Client: My target is a bacterial HNH nuclease domain-containing protein, possibly just one domain of it. What is the site like?

Consultant: It is mostly helical, with hydrophobic side chains lying among polar and charged ones.

Client: Here is the target sequence: MTHPQYTLVAKRAKHRCEYCHAPEIIFNLAFEVDHIVPLSKKGEDKPENLALSCRICNLHKLARIEGIDPVTEKVFRLFNPRIDKWEEHFLVDNKTFEIAGKTPIGRVTVEVLSINSTLQISARKIWYILGVFP

And here is the starting design, an 86-residue minibinder: DESMLEELFELLLEKLAEMYGASDEEIKKVSKDLRKAFKKFKDPFFKFFGDDDKDRGGFELFEEFEEDFAEFFDAFEELMEKLKRQ

Backbone model:
């Protein structure tokens, strides 16, 4: 069942996962509308708390909003597409197609969402050849 | 929709042929294994990404997709190696 705000959220996201930038068009299926702060943690069902998320990122995120930065070993919140700029927190390696965290928030997000699995890196190489990634 | 995924697969083959200067006939000859692997992973793909209300957990569906996609990617890398040599 598609979220009532899907059209607004997907258009705002330019039909890309707002965490890993996976292109929705490749999947030919609607991505998830993610509650950035889950309803279970008192998040609101409002556009300011919604993000477009691919199913893989959605699966790994679950109800989490934070994690441990592997570099500093301190807790930081996950990247928030509504208030953070993606380019300030992440960098795409154009040789490996890994998405590197540039900041504690970026590194925590990479770790918690497991966005650099072998599957996802392999997929990004194919998407690059197809001209739809980065 | 399965037709879109097939269109993207054919586009991938076209892009690879352009990258390596291969003819339509050369691509057809060397892409047999990749086509077979593509057909195999399509079902797990739609089970994981297209599933609204399955009884199985999301991680089980993801693992099925991941296994068949890995075979597809191995065949893709093999195809690229064959094209480099031609």
């Amino acid at each position: 069942m598609t979220h009532p705000q899907y059209t607004l959220v997907a258009k705002r996201a330019k039909h890309r996962c707002e965490y890993c930038h996976a292109p929705e068009i490749i999947f030919n299926l609607a991505f998830e509308v993610d509650h950035i702060v889950p309803l279970s943690k008192k998040g609101e069902d409002k556009p300011e708390n919604l993000a477009l998320s691919c199913r893989i990122c959605n699966l790994h995120k679950l109800a989490r909003i934070e994690g441990i930065d592997p570099v500093t070993e301190k807790v930081f919140r996950l990247f928030n597409p509504r208030i953070d700029k993606w380019e300030e927190h992440f960098l795409v390696d154009n040789k490996t197609f890994e998405i590197a965290g540039k900041t504690p928030i970026g590194r925590v997000t990479v770790e918690v969402l497991s966005i650099n699995s072998t599957l996802q890196i392999s997929a990004r190489k194919i998407w690059y050849i197809l001209g739809v990634f980065p | 929709d399965e037709s879109m995924l097939e269109e993207l697969f054919e586009l991938l083959l076209e892009k690879l042929a352009e990258m390596y200067g291969a003819s339509d006939e050369e691509i057809k000859k060397v892409s047999k294994d990749l086509r077979k692997a593509f057909k195999k992973f399509k079902d797990p793909f739609f089970k994981f990404f297209g599933d609204d209300d399955k009884d199985r957990g999301g991680f089980e569906l993801f693992e099925e997709f991941e296994e068949d996609f890995a075979e597809f990617f191995d065949a893709f890398e093999e195809l690229m190696e064959k094209l480099k040599r031609q």

Consultant: All the structures and outcomes we discuss are computed predictions about the interface, not measurements. Each variant makes one or more swaps in the baseline, meaning the best binder so far.

Client: What does p.Asp51Met do? The binder's Asp51 sits in a loop and just grazes target Arg55.

Consultant: Predicted binding is sharply reduced. The variant cannot be placed on the target with confidence, so there are no contacts to explain why.

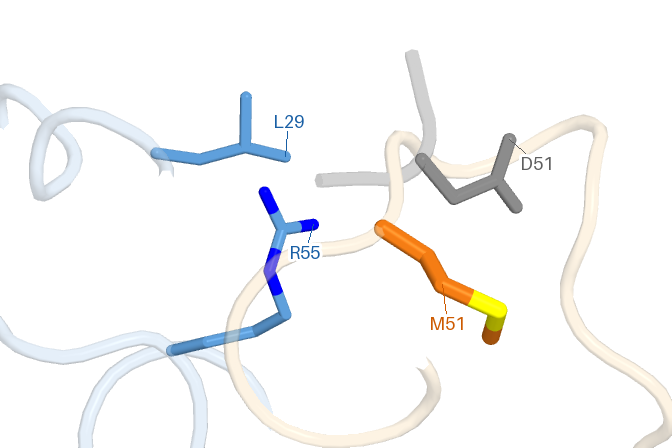
The p.Asp51Met swap near target Leu29 and Arg55, with the old side chain gray, the new one orange and target residues blue. These views use one predicted model apiece and draw its polar contacts as dashes; only those that persist from model to model count as bonds in the text.

Client: In helix 1, Leu8 rests against target Ile26. How about p.Leu8Phe?

Consultant: That ranks far lower, and no reliable binding arrangement emerges. A rigid ring may be hard to fit where the smaller leucine sits.

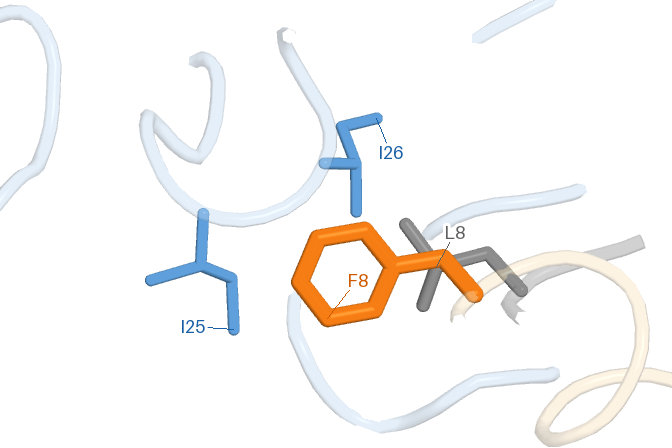
The p.Leu8Phe swap beside target Ile25 and Ile26.

Client: Glu77 in helix 3 forms a salt bridge with target Lys125. What happens with p.Glu77Asp?

Consultant: It is predicted to bind more weakly. Asp77 hardly reaches the lysine, probably because it is one carbon shorter. A new contact between binder Lys15 and target Ile129 does not make up the difference.

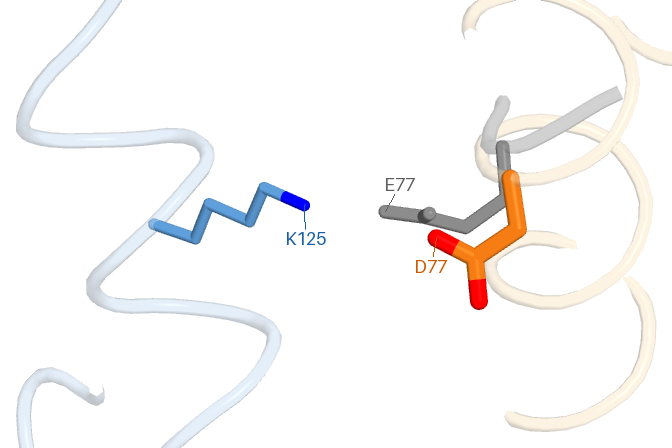
The p.Glu77Asp swap beside target Lys125.

Client: And p.Phe73Ser? That helix 3 ring lies against target Ser122 and Ile126.

Consultant: Predicted binding is essentially unchanged, so the baseline stays. Ser73 hydrogen-bonds to target Ser122, while other contacts come and go. The polar bond and the rearrangement may offset the missing ring.

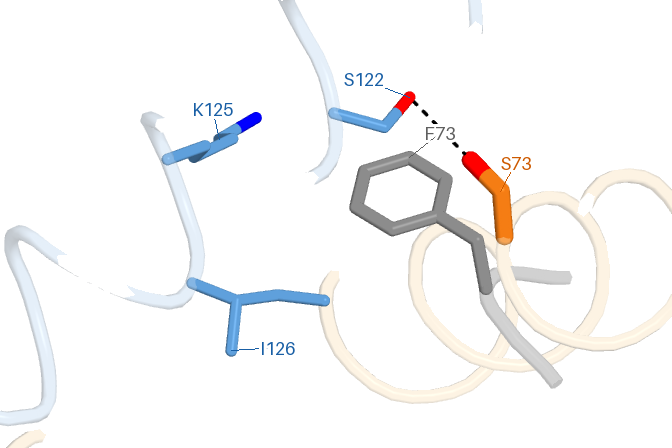
The p.Phe73Ser swap with target Ser122, Lys125 and Ile126.

Client: What about p.Asp53Arg, at a loop position with no stable target contact?

Consultant: It ranks about level with the baseline. Arginine finds no lasting partner either, which may be why reversing the charge matters so little here.

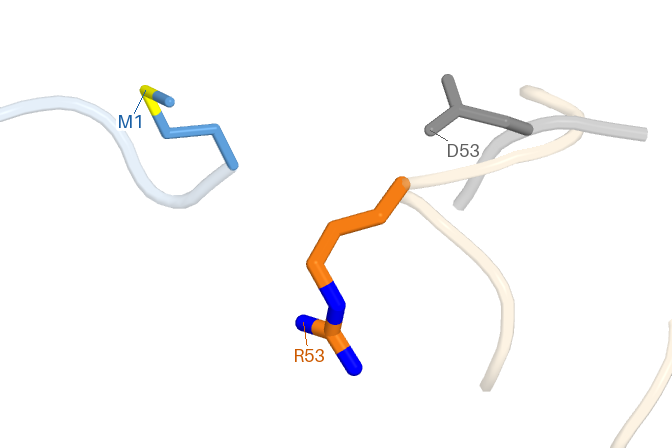
The p.Asp53Arg swap near target Met1, with the old binder laid onto the new pose.

Client: Its loop neighbor Asp52 also lacks a steady partner. How does p.Asp52Leu fare?

Consultant: There is no real change in predicted binding. Leucine also stays free of the target, so its hydrophobic surface presumably has nothing to cover.

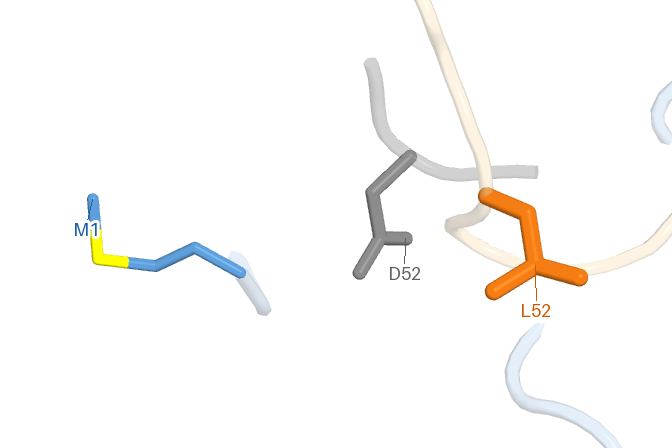
The p.Asp52Leu swap near target Met1.

Client: Phe72 in helix 3 presses against target Ile126. What comes of p.Phe72Leu?

Consultant: The variant is predicted to bind far more weakly, and its placement becomes uncertain. Leucine is still hydrophobic, so the ring's size or shape probably matters, either for the interface or for the binder's own fold.

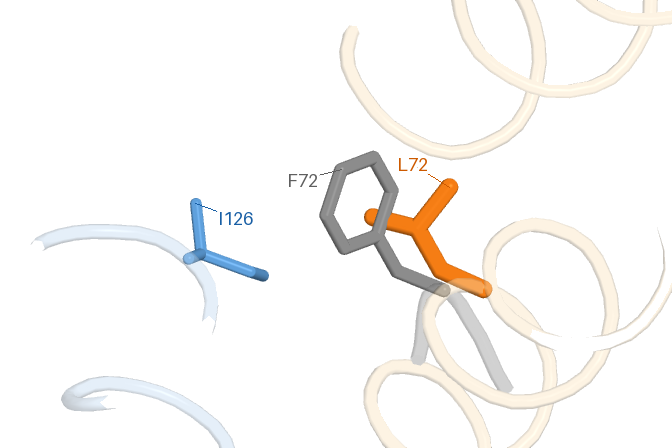
The p.Phe72Leu swap beside target Ile126, with the variant laid onto the earlier design's pose.

Client: Suppose p.Asp51Met comes with p.Phe59Tyr and p.Phe76Leu. Asp51 grazes target Arg55; in helix 3, Phe59 contacts target Leu59 and His60, and Phe76 contacts target Ile126 and Ile129.

Consultant: Predicted binding is improved, and this becomes the baseline. Met51 lies along target Arg55 and makes a backbone hydrogen bond to it. Tyr59 keeps target Leu59, and Leu76 keeps target Ile126. Target Lys125 loses its salt bridge to binder Glu77 but meets binder Phe73.

Methionine can suit the hydrocarbon stem of an arginine, yet the same swap alone ranks far lower. Its effect seems to depend on its companions, and no single swap can take the credit.

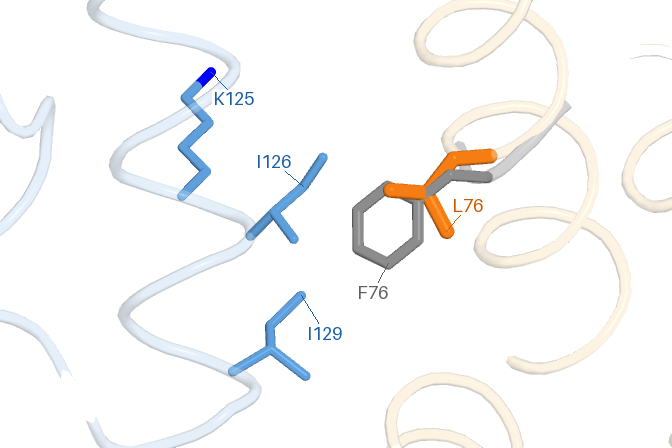
The p.Phe76Leu swap with target Lys125, Ile126 and Ile129.

Client: With those three carried forward, what does p.Phe65Tyr do? Phe65, in helix 3, touches target Leu119.

Consultant: It is predicted to diminish binding greatly. Tyr65 holds no stable contact and the binder shifts, losing its Phe45 contact with target Phe27 and its Phe48 backbone hydrogen bond to target Arg55. The added hydroxyl may be poorly accommodated in hydrophobic surroundings.

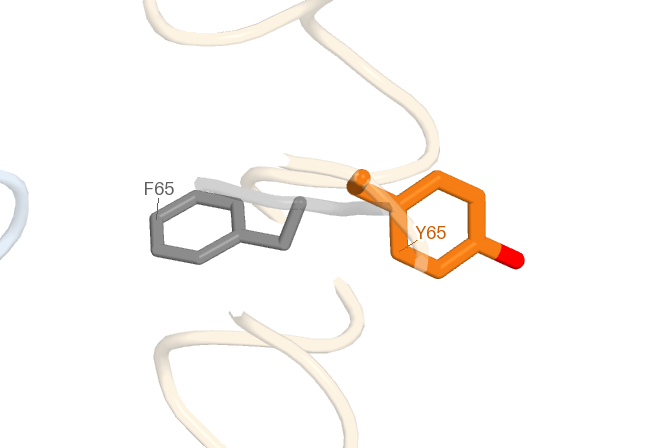
The p.Phe65Tyr swap, with the old binder laid onto the new pose.

Client: Consider p.Asp53Asn, p.Phe73Asp and p.Glu77Leu together. In this baseline, Asp53 is near the like-charged target Glu32, Phe73 covers target Ser122, Lys125 and Ile126, and Glu77 skims that lysine.

Consultant: The combination ranks much lower. Asn53 hydrogen-bonds to target Glu32 and Arg55, and Asp73 to target Ser122, but Leu77 has no steady partner. Position 73 also gives up target Lys125 and Ile126. Lost hydrophobic cover may outweigh the new bonds, though the swaps cannot be separated.

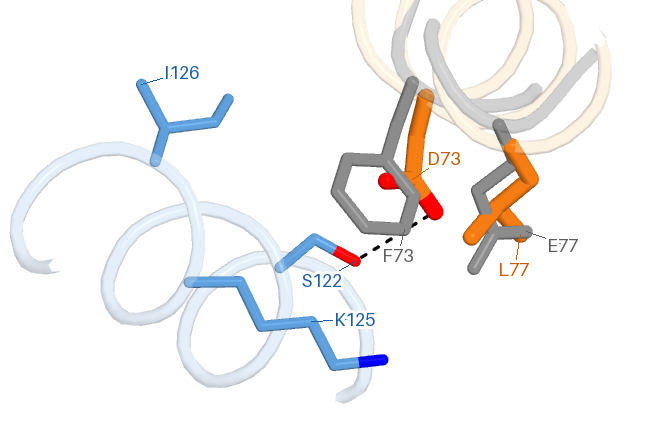
The p.Phe73Asp and p.Glu77Leu swaps with target Ser122, Lys125 and Ile126.

Client: Leu8 still rests on target Ile26. How does p.Leu8Phe behave in this baseline?

Consultant: Again, predicted binding is greatly reduced. Phe8 reaches both Ile25 and Ile26 of the target, but binder Phe62 loses target His60. The extra bulk may disturb the fit elsewhere.

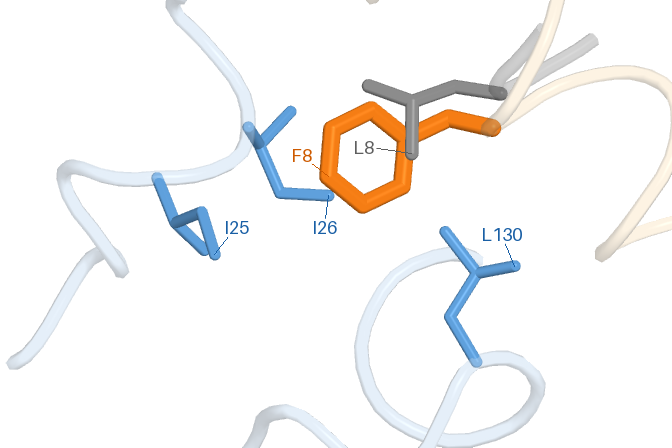
The p.Leu8Phe swap with target Ile25, Ile26 and Leu130.

Client: What if p.Leu8Phe is joined by p.Asp53Arg and p.Glu63Lys? Leu8 meets target Ile26, Asp53 is near target Glu32, and Glu63 in helix 3 has no regular partner.

Consultant: Predicted binding is about unchanged, and the baseline stands. Phe8 touches the same two isoleucines, Arg53 forms a salt bridge with target Glu32, and Lys63 stays free. Binder Phe48 loses target Ile56, and binder Tyr59 loses target Leu59. Turning repulsion into attraction may offset the cost of Phe8, although Lys63 could contribute too.

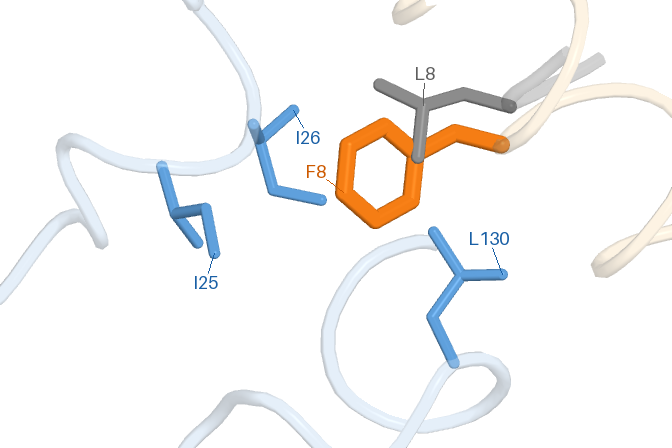
The p.Leu8Phe swap in the combined variant, with target Ile25, Ile26 and Leu130.

Client: The loop's Lys54 brushes target Met1. Does p.Lys54Gln matter?

Consultant: The ranking hardly moves. Gln54 makes no lasting contact, suggesting that neither the charge nor that faint touch contributes much.

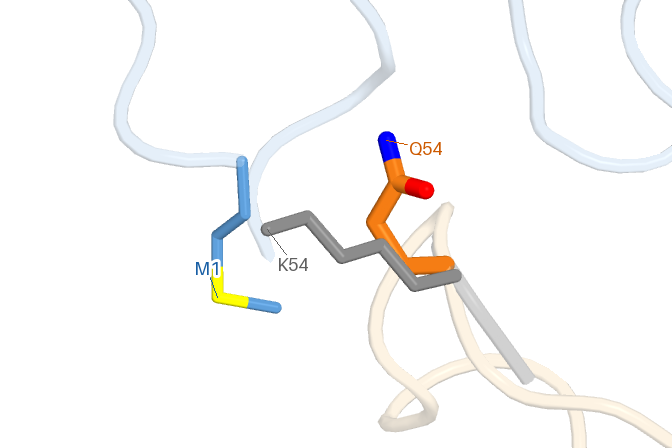
The p.Lys54Gln swap near target Met1.

Client: And p.Asp52Pro? Asp52 now lightly touches target Arg55.

Consultant: This leaves predicted binding much as it is. Proline touches the arginine just as lightly, and the loop apparently tolerates its more restricted backbone.

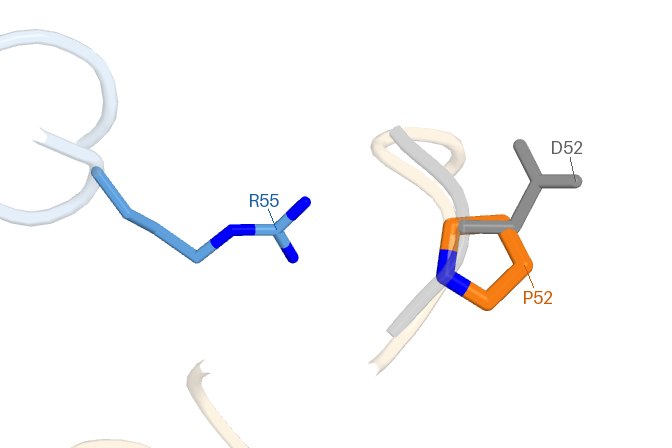
The p.Asp52Pro swap beside target Arg55.

Client: How about p.Leu11Val, p.Phe65Leu and p.Phe73Met? Leu11 in helix 1 meets target Leu130, Phe65 meets target Leu119, and Phe73 spans target Ser122, Lys125 and Ile126.

Consultant: Together they are predicted to diminish binding markedly. The new residues keep those partners except for target Lys125, and binder Met19 loses target Ile129. Smaller side chains may fill the interface less snugly, but no one swap can be blamed.

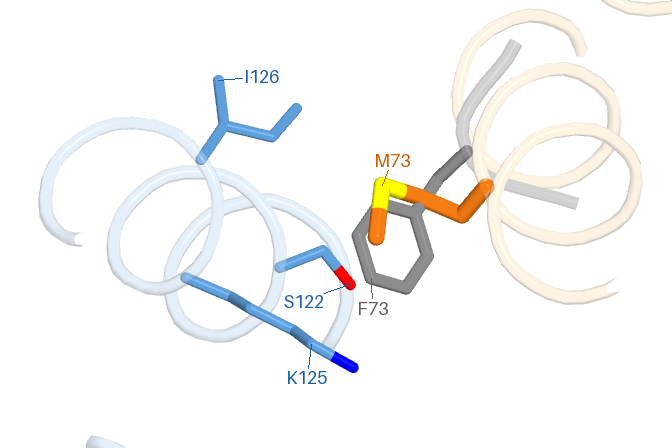
The p.Phe73Met swap with target Ser122, Lys125 and Ile126.

Client: In helix 2, Phe45 sits against target Phe27. What is the effect of p.Phe45Leu?

Consultant: It ranks far below the baseline. Leu45 still meets target Phe27, but binder Phe49 loses target Ile56 and binder Phe62 loses target His60. The pairing of two aromatic rings may help seat the surrounding interface.

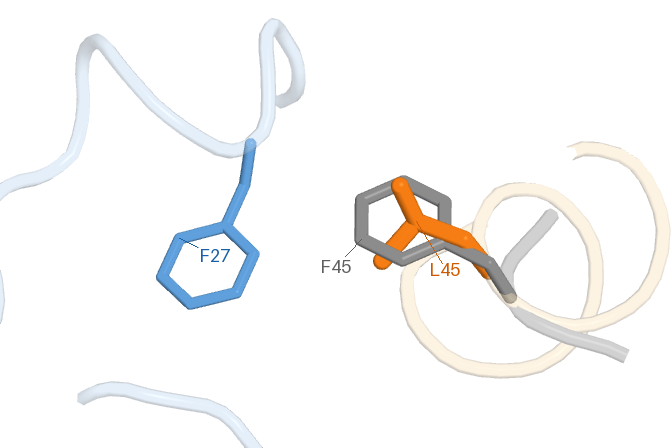
The p.Phe45Leu swap beside target Phe27.

Client: Take p.Leu16Ile, p.Met51Lys and p.Phe73Leu. Leu16 in helix 1 contacts target Ile129, Met51 holds target Arg55, and Phe73 covers target Ser122, Lys125 and Ile126.

Consultant: That variant is predicted to bind much more weakly. Ile16 scarcely reaches target Ile129, Lys51 leaves the arginine and only skims target Leu29, and Leu73 keeps just target Ser122. Binder Phe62, Phe69 and Phe72 also lose contacts. Repulsion between Lys51 and the arginine is plausible, as is looser packing, but neither is isolated.

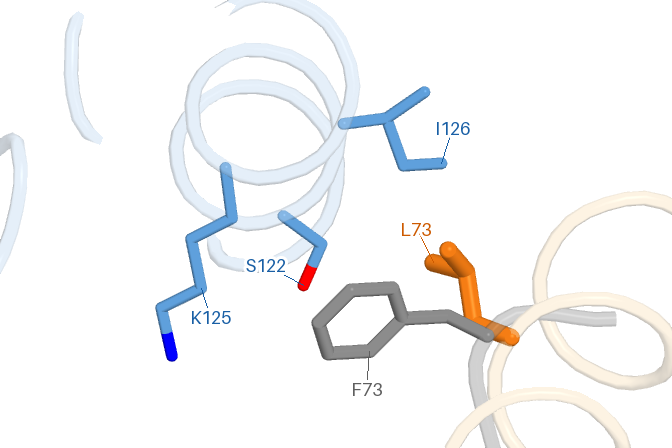
The p.Phe73Leu swap with target Ser122, Lys125 and Ile126.

Client: What of p.Met4Glu, p.Lys15Gln and p.Phe73Ala? In helix 1, Met4 lies against target Asn28 and Lys15 brushes target Ile129 and Leu130. Phe73 has the same partners as before.

Consultant: Predicted binding is reduced by a wide margin. Glu4 adds a hydrogen bond to target Asn28, Gln15 grazes target Ile129, and Ala73 only just reaches target Ser122. Helix 2 contacts also rearrange. Removing the ring may contribute, but serine is tolerated there in the starting design, so the cause remains open.

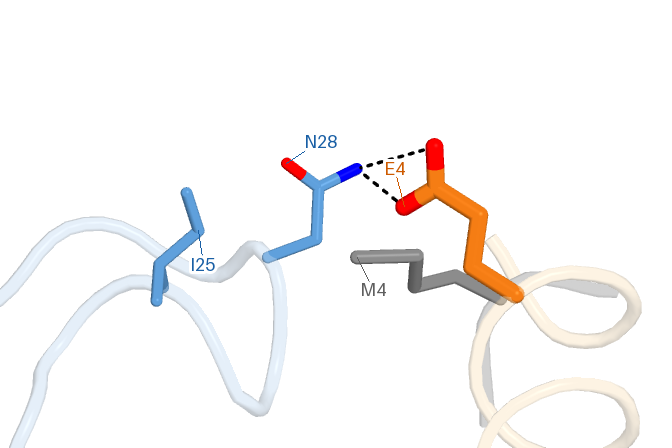
The p.Met4Glu swap near target Ile25 and Asn28.

Client: Asp68 in helix 3 has no consistent contact with the target. What does p.Asp68Ala do?

Consultant: It is predicted to boost binding, and the variant becomes the baseline. Ala68 has no steady contact either, so the interface does not explain the gain. Alanine favors helices more than aspartate does and removes a charge from an acidic stretch, which might steady helix 3.

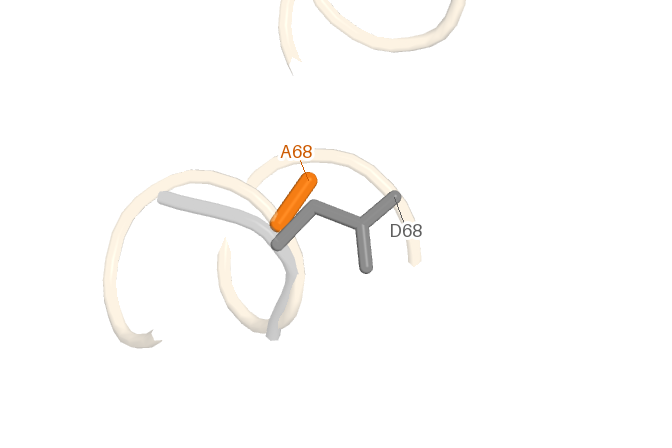
The p.Asp68Ala swap in the binder.

Client: Which design is best overall?

Consultant: The one carrying p.Asp51Met, p.Phe59Tyr, p.Asp68Ala and p.Phe76Leu. It is predicted to bind far more tightly than the start, with a confidently modelled interface.

Its sequence is: DESMLEELFELLLEKLAEMYGASDEEIKKVSKDLRKAFKKFKDPFFKFFGMDDKDRGGYELFEEFEEAFAEFFDALEELMEKLKRQ

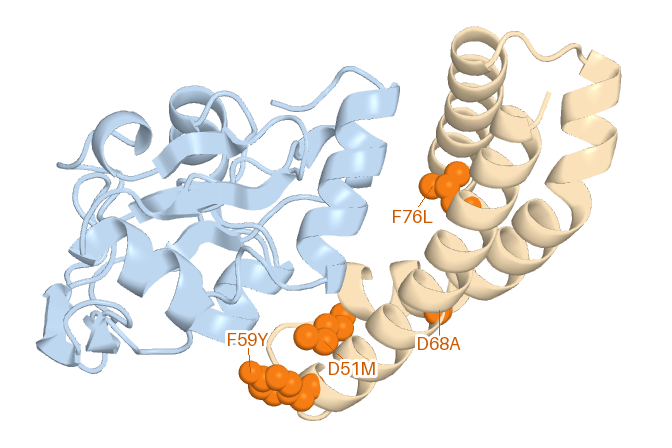
The final complex, with the target pale blue, the binder pale orange and side chains that differ from the start as orange spheres.

Client: So what does this target want from a binder?

Consultant: The predictions favor a broad hydrophobic face rich in aromatic rings. In helix 2, Phe45, Phe48 and Phe49 together cover target Phe27, Arg55, Ile56 and Leu59. In helix 3, Phe62 links that patch to target Leu119, while Phe65, Phe69, Phe72 and Phe73 follow the target helix from Leu119 to Ile126. Helix 1 adds nonaromatic side chains: Leu8 on target Ile26, and Leu11, Leu12, Leu16 and Met19 around target Ile129 and Leu130.

Single swaps support keeping phenylalanine at binder positions 45, 65 and 72, leucine at 8 and alanine at 68, and, in the starting design, glutamate over aspartate at 77. Met51, Tyr59 and Leu76 are favored as a set, while loop positions 52 to 54 tolerate the single swaps tried.

The predictions argue against leucine at 45 or 72, a hydroxyl on the ring at 65, and phenylalanine at 8 or methionine at 51 introduced alone. Position 73 calls for caution, since every combination altering it ranks far lower even though serine alone is neutral. Overall, they favor preserving a close hydrophobic fit over trading it for extra hydrogen bonds.